Interviewer: The target is epididymal secretory protein e1 from Panpulmonata: MCIVTLCHGSQCKLMFKDCGSKAGSLSGALYNGTCAQGKAILVQGTVVSIAFNFQTKNSEATLKSVVHGKIGELPFVPFPLGNPDACKDSGLSCPVAPNTSVNYQPVLNILSSYPKVNVIVKWELQNKDGTDVFCALIPASITAP

The starting design is a 63-residue minibinder: DNKEKRQKKIIAEMRKELEKAKNKKEFEKIKAKYEKEAAKSSSKKFKRVIRQYIQLYMMKFAQ

Predicted complex (target, then binder):
């Protein structure tokens, strides 16, 4: 996983691209696994997490993640999360106070049946109105153990 | 040309069927159908696009 100095999980700082953050902003995304050239390396058969550091412009009592993925030049396809409710079991206390840096730490199951492909993950964190608090494009690669 | 136009039509139909699939069982039927379409063709691009759609929706329905 990491050397001792970065064993706080080898804090892989993901390279992400804003895709439409409106009701807030994403400051950082720390992945608990390995990066390669700014990509998150997603190992088949593991459970991984990304710690999103963000702020909201307004008080947000409900926050929901909506995730899509794409391979190559194909359109984004919805990808269901096990827990899309960011206010539950994710490191957040809702309501989230505005202009306060907070951390949201969802988990992802990388199934052993997933193909070994490069994927772009679009991660949207939406308020009750469906407005993106943040929208991030995250390059990733699914690999064998 | 007519081959490319037919292949684009097949890809468009596959996408529509995949978007309408509600569960893994429906997905598996679509997968089998379009794997047969890919097998009929020597076009590397057509085969690749079909494979990529199958891979993407396989992840969606693997849950």
């Amino acid at each position: 996983m990491c050397i001792v100095t970065l064993c706080h999980g080898s804090q892989c700082k993901l390279m992400f691209k804003d895709c439409g953050s409106k009701a807030g902003s994403l400051s950082g995304a720390l992945y608990n696994g390995t990066c390669a050239q700014g990509k998150a390396i997603l190992v088949q058969g593991t459970v991984v997490s990304i710690a999103f550091n963000f702020q909201t412009k307004n008080s947000e009592a409900t926050l929901k993640s909506v995730v899509h993925g794409k391979i190559g030049e194909l359109p984004f396809v919805p990808f269901p999360l096990g827990n899309p409710d960011a206010c539950k079991d994710s490191g957040l206390s809702c309501p989230v106070a505005p202009n306060t840096s907070v951390n949201y730490q969802p988990v992802l199951n990388i199934l052993s049946s997933y193909p070994k492909v490069n994927v772009i993950v679009k991660w949207e964190l939406q308020n009750k109105d469906g407005t993106d608090v943040f929208c991030a494009l995250i390059p990733a690669s699914i690999t064998a153990p | 040309d007519n081959k490319e136009k037919r292949q684009k039509k097949i890809i468009a139909e596959m996408r529509k069927e995949l978007e309408k699939a509600k569960n893994k069982k429906e997905f598996e039927k679509i997968k089998a159908k379009y794997e047969k379409e890919a097998a009929k063709s020597s076009s590397k691009k057509f085969k690749r696009v079909i494979r990529q759609y199958i891979q993407l929706y396989m992840m969606k329905f693997a849950q």

Designer: All structures and binding changes here are computed predictions, not measurements.

Interviewer: On the binder's third helix, Q52 rests against target I71 and L74, while K60 grazes target V77 through P80. What's the verdict on Q52→K/K60→M?

Designer: Unfavourable, with weaker predicted binding. K52 keeps the same partners, and M60 settles on target V77 and P78. A charge beside two hydrophobic residues may cost more than methionine gains, though either replacement could be responsible.

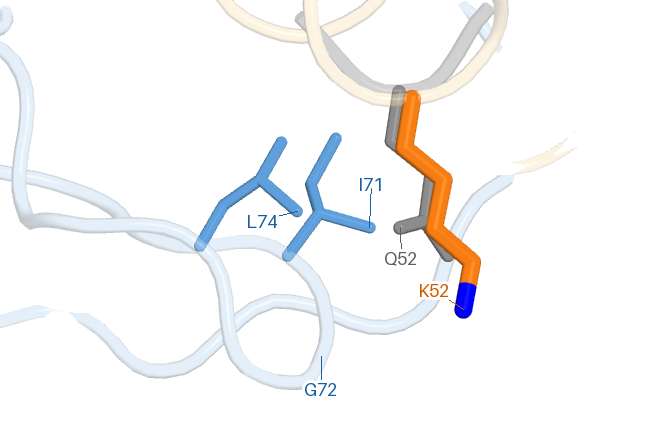
Q52→K beside target I71 and L74, with the old side chain gray, the new one orange and target residues blue. The close-ups each come from a single predicted structure, whose polar contacts are dashed; the text follows the consensus of the predictions, so the two can differ.

Interviewer: Binder Q52 meets target I71 and L74, and binder M59 meets target Y114 and P115. Does Q52→M/M59→I weaken the interaction?

Designer: Yes, it is predicted to weaken it greatly. This candidate has no reliable bound pose, so there are no contacts to explain the loss or separate the replacements.

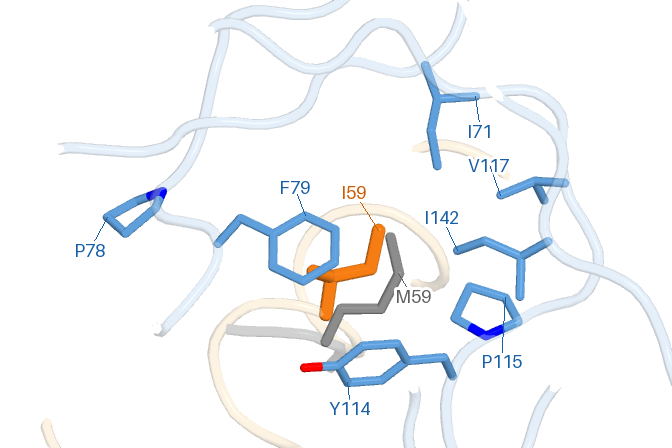
M59→I near target F79, Y114 and P115.

Interviewer: Binder V49 brushes target L74, and A62, in the binder's tail, lies against target Y114. True or false: V49→A/A62→G strengthens binding.

Designer: False; modelled binding gets much weaker. A49 has no lasting contact, and G62 only skims target L111 and S113. Both replacements remove nonpolar surface, and glycine may also loosen the tail.

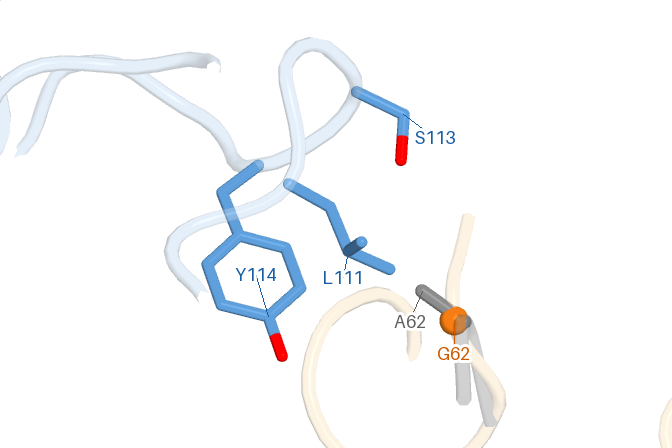
A62→G near target L111, S113 and Y114.

Interviewer: Binder L56 sits against target G69, K70, I71 and V77, while binder Q63 hydrogen-bonds to target Y114. Explain what L56→V/Q63→K does.

Designer: It sharply impairs predicted binding. V56 retains only target I71 and V77, and K63 loses the hydrogen bond. Valine is probably too short to fill leucine's space, and the lost bond may add to the cost.

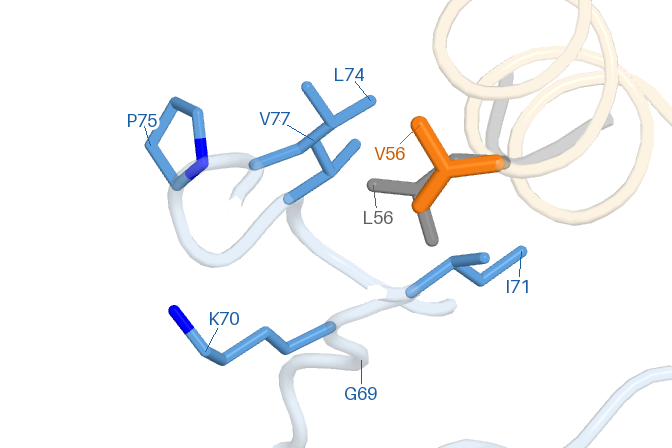
L56→V among target G69, K70, I71 and V77.

Interviewer: Binder Q55 touches target P115, and binder A62 touches target Y114. If Q55→A/A62→F were the only difference from the current lead, would binding remain the same?

Designer: No, it would be expected to fall steeply. A55 still reaches target P115, but F62 only grazes target L111 and Y114. The ring may not fit where a methyl group does, and shortening residue 55 could also hurt.

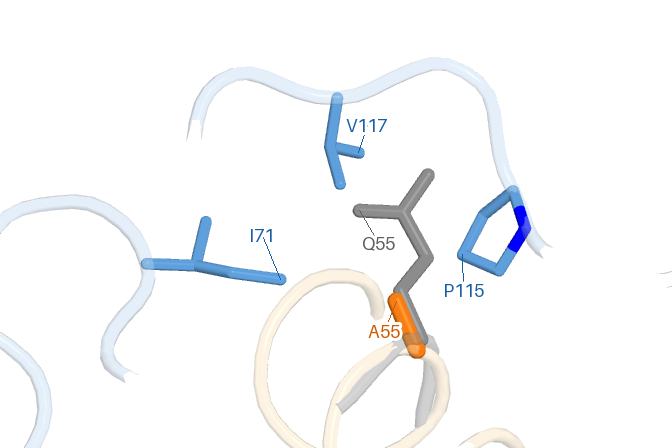
Q55→A near target I71, P115 and V117.

Interviewer: Binder L56 covers target G69 through I71 and shares target V77 with binder Y57. What's the verdict on L56→I/Y57→F?

Designer: Unfavourable: computed binding weakens. I56 loses target K70 while F57 keeps V77, and binder M59 and K60 gain target I142 and P80, respectively. Isoleucine branches nearer the backbone, which may fit less well, or the tyrosine hydroxyl may matter.

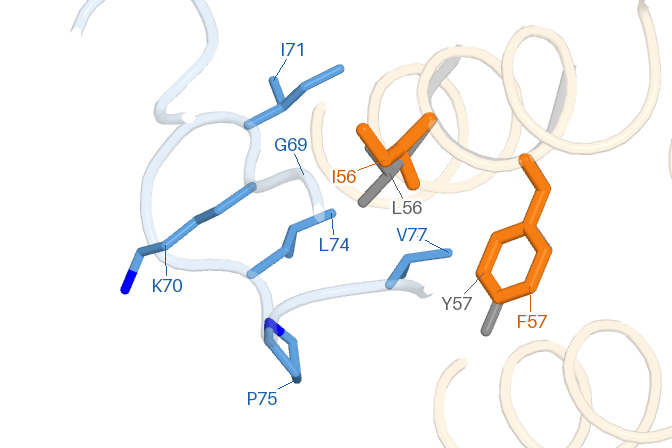
L56→I/Y57→F beside target K70, I71 and V77.

Interviewer: With binder Q52 on target I71 and L74, and binder Y57 on target V77, does Q52→M/Y57→S weaken the interaction?

Designer: Yes, severely, according to the prediction. The binder can't be placed with confidence, so any reason is tentative. Serine gives up the ring's packing surface, and Q52→M is suspect because both candidates containing it lack a dependable pose.

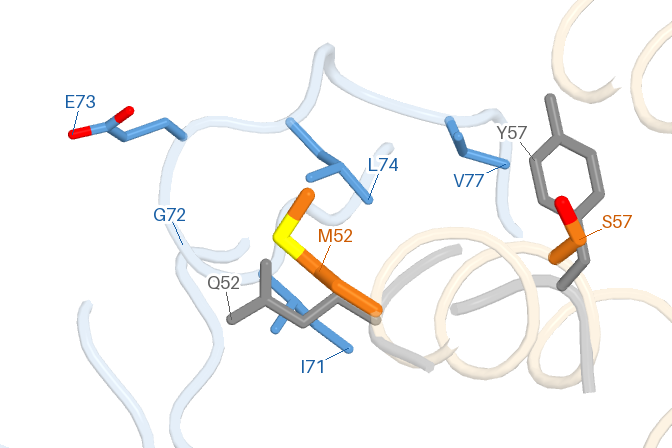
Q52→M/Y57→S laid onto the earlier design's pose, near target I71, L74 and V77.

Interviewer: Binder Y57 leans on target V77, and binder M58 on target P115. True or false: Y57→F/M58→L strengthens binding.

Designer: False; predicted binding gets weaker. F57 holds its contact, but L58 only brushes target S113 and P115. Methionine's flexible chain may reach the proline more easily, although the missing hydroxyl at 57 is again a possible cause.

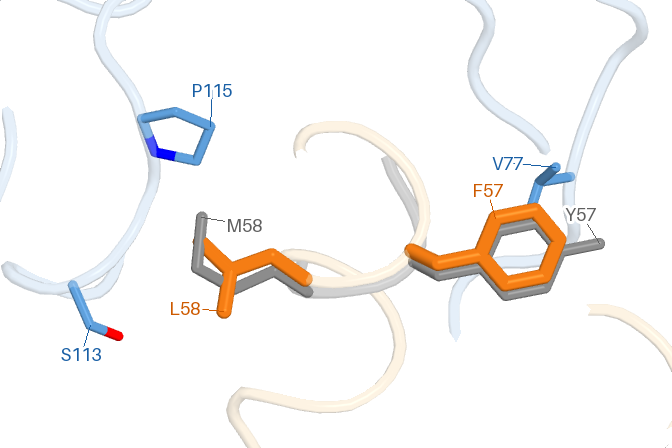
Y57→F/M58→L near target V77, S113 and P115.

Interviewer: R15, on the binder's first helix, touches target P75, and binder L56 meets target G69 through I71 and V77. Explain what R15→L/L56→I does.

Designer: It greatly impairs modelled binding. I56 keeps those partners this time, while L15 has no stable target contact. That suggests leucine is too short to reach target P75, though the altered shape at 56 may contribute.

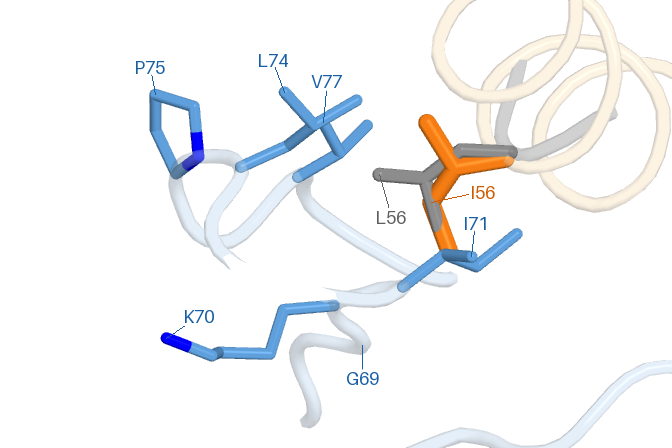
L56→I among target G69, K70, I71 and V77.

Interviewer: Binder R15 rests on target P75, and binder M59 on target Y114 and P115. With R15→Y/M59→I as the only difference, would binding remain the same?

Designer: No, it would be expected to increase, and this candidate becomes the current lead. Y15 keeps target P75, and I59 adds target F79 to its partners. Binder Q55 gains target V117, and binder L56 gains target L74 and F79. Aromatic rings often stack well on proline, and the hydrophobic patch seems more fully covered. Neither replacement earns sole credit, especially as M59→I fares poorly alongside Q52→M.

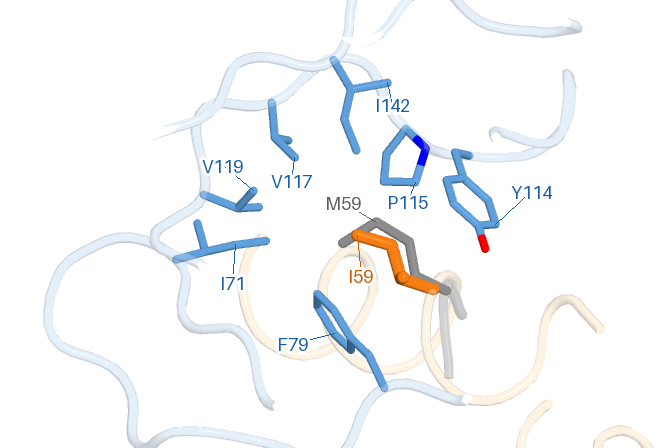
M59→I among target F79, Y114, P115 and V117.

Interviewer: In that lead, binder I54 has no regular target contact, while Q55 touches target P115 and V117. What's the verdict on I54→N/Q55→L?

Designer: Unfavourable, with much weaker predicted binding. L55 keeps both partners and N54 gains none, but binder L56 loses target L74. Asparagine may destabilise the helix, or glutamine's polar tip may suit position 55 better.

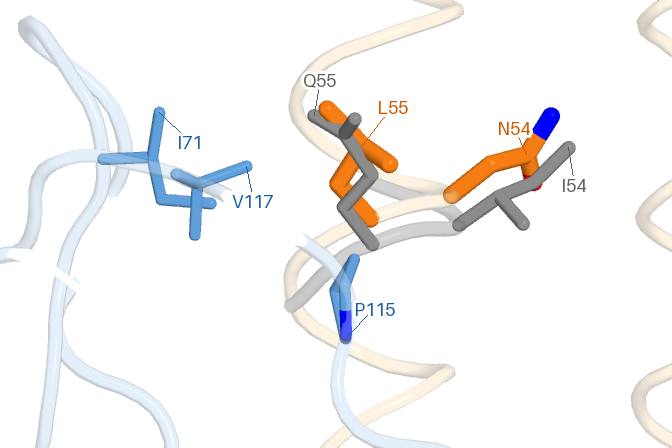
I54→N/Q55→L near target I71, P115 and V117.

Interviewer: Binder Q55 and M58 share target P115, with Q55 also on target V117. Does Q55→L/M58→Q weaken the interaction?

Designer: Yes, the computed interaction is far weaker. No trustworthy pose emerges to show why. Q55→L is common to this loss and the previous one, which casts suspicion on it without isolating it.

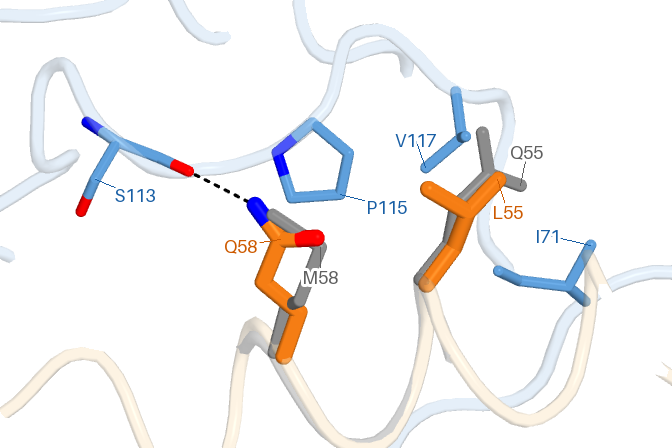
Q55→L/M58→Q near target S113, P115 and V117.

Interviewer: E19, on the binder's first helix, lacks a steady target partner, and binder K60 now rests on target V77. True or false: E19→V/K60→V strengthens binding.

Designer: False; predicted binding is essentially unchanged, so the current lead stays. V19 remains off the interface, and V60 only skims target V77 through P80. Either the lysine contact matters little or the replacements offset each other.

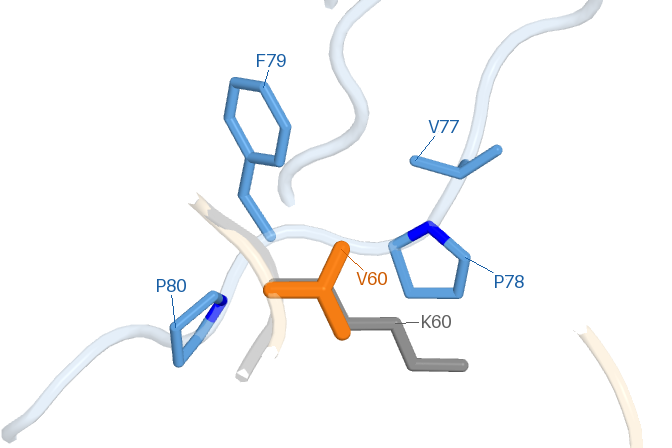
K60→V beside target V77, P78, F79 and P80.

Interviewer: Neither binder E19 nor E35, on its second helix, consistently touches the target. Explain what E19→V/E35→Q does.

Designer: It enhances predicted binding, and both replacements join the current lead. Neither new residue engages the target, and binder Q52 even loses target L74, so the contacts don't explain the gain. Removing two negative charges might act through the binder's fold or overall electrostatics.

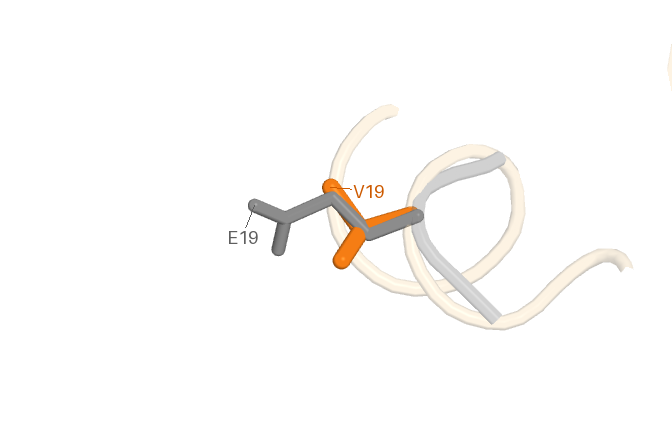
E19→V, with no target residue close enough to be drawn.

Interviewer: Binder V49 grazes target L74, and binder K60 lies on target V77. If V49→I/K60→V were the only difference from the current lead, would binding remain the same?

Designer: Yes, it is expected to stay about the same, and neither replacement is kept. I49 still only grazes target L74, V60 shifts to target F79, and binder Q52 regains target L74. These look like roughly even trades at the interface's edge.

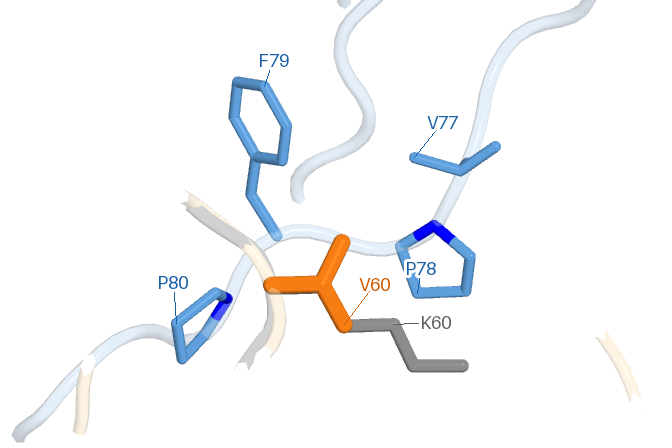
K60→V near target V77 through P80.

Interviewer: Binder K60 touches target V77, while its neighbour F61 has no persistent target contact. What's the verdict on K60→V/F61→Y?

Designer: Unfavourable, with weaker modelled binding. V60 again meets target F79, and Y61 stays off the target. Since K60→V appears in two neutral candidates, the added hydroxyl may be responsible, but the contacts don't show how.

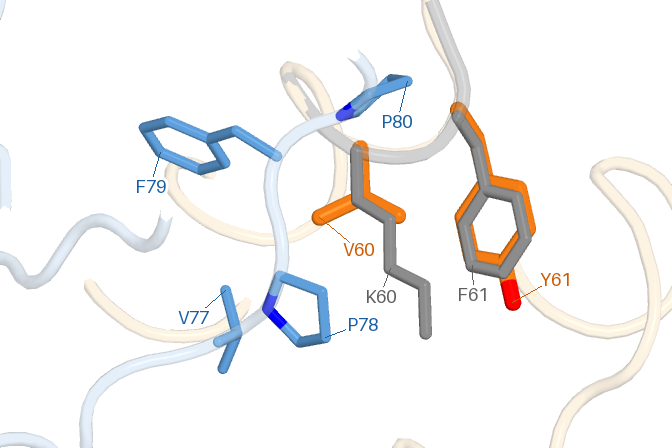
K60→V/F61→Y near target V77, F79 and P80.

Interviewer: Binder M58 sits on target P115, and binder K60 on target V77. Does M58→Q/K60→V weaken the interaction?

Designer: Yes, it weakens the predicted interaction. Q58 keeps target P115 and hydrogen-bonds to the backbone of target S113. V60 meets target F79, and binder Q63 loses target L111. The new bond may not repay the cost of stripping water from glutamine.

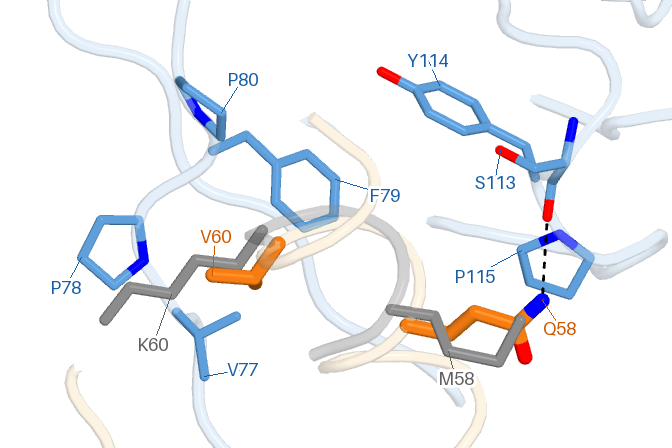
M58→Q/K60→V near target V77, F79, S113 and P115.

Interviewer: Binder Q55 still touches target P115 and V117, and binder M58 touches target P115. True or false: Q55→L/M58→Q strengthens binding now that the current lead carries V19 and Q35.

Designer: False; predicted binding again gets much weaker. Q58 bonds to the backbone of target S113, but L55 loses target V117 and binder Q63 loses target L111. Every candidate with Q55→L drops sharply, even when the V117 contact survives, which suggests glutamine offers something beyond packing.

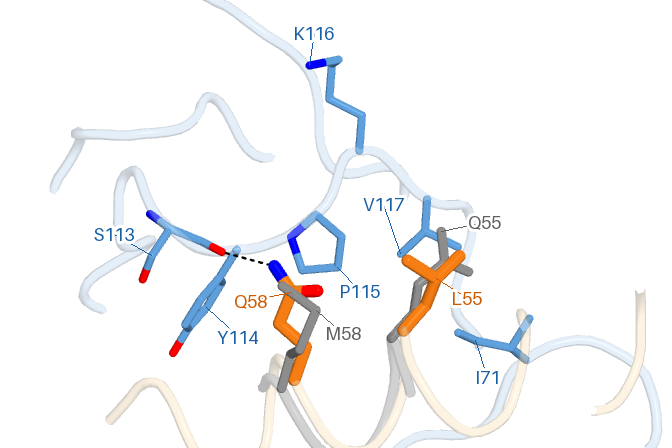
Q55→L/M58→Q beside target S113, Y114, P115 and V117.

Interviewer: Which design comes out best overall?

Designer: The one carrying R15→Y/E19→V/E35→Q/M59→I. It has a confidently modelled interface and is predicted to bind far better than the start: DNKEKRQKKIIAEMYKELVKAKNKKEFEKIKAKYQKEAAKSSSKKFKRVIRQYIQLYMIKFAQ

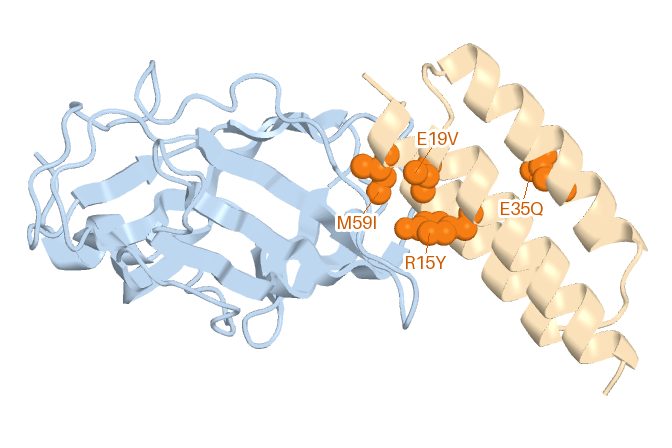
The whole final complex, with the target pale blue, the binder pale orange and side chains that differ from the start as orange spheres.

Interviewer: What does this target want from a binder?

Designer: The predictions favour a helix covering the largely hydrophobic target surface around I71 to F79 and Y114 to V117. At its centre they favour leucine at binder position 56 and isoleucine at 59, the latter accompanied by tyrosine at 15 against target P75. Binder Y53 covers target L74 and P75, binder Y57 covers target V77, and flexible binder M58 reaches target P115. They also favour keeping neutral, polar glutamine at binder 52, 55 and 63, and small alanine at 62. Binder position 60 seems more tolerant, and V19 with Q35 helps from outside the interface.

Because the replacements come in pairs, these preferences are inferences. The predictions argue against shortening binder residues 15, 56 or 57, putting glycine or a bulky ring at 62, making 52 or 55 hydrophobic, and trading methionine at 58 for a hydrogen bond.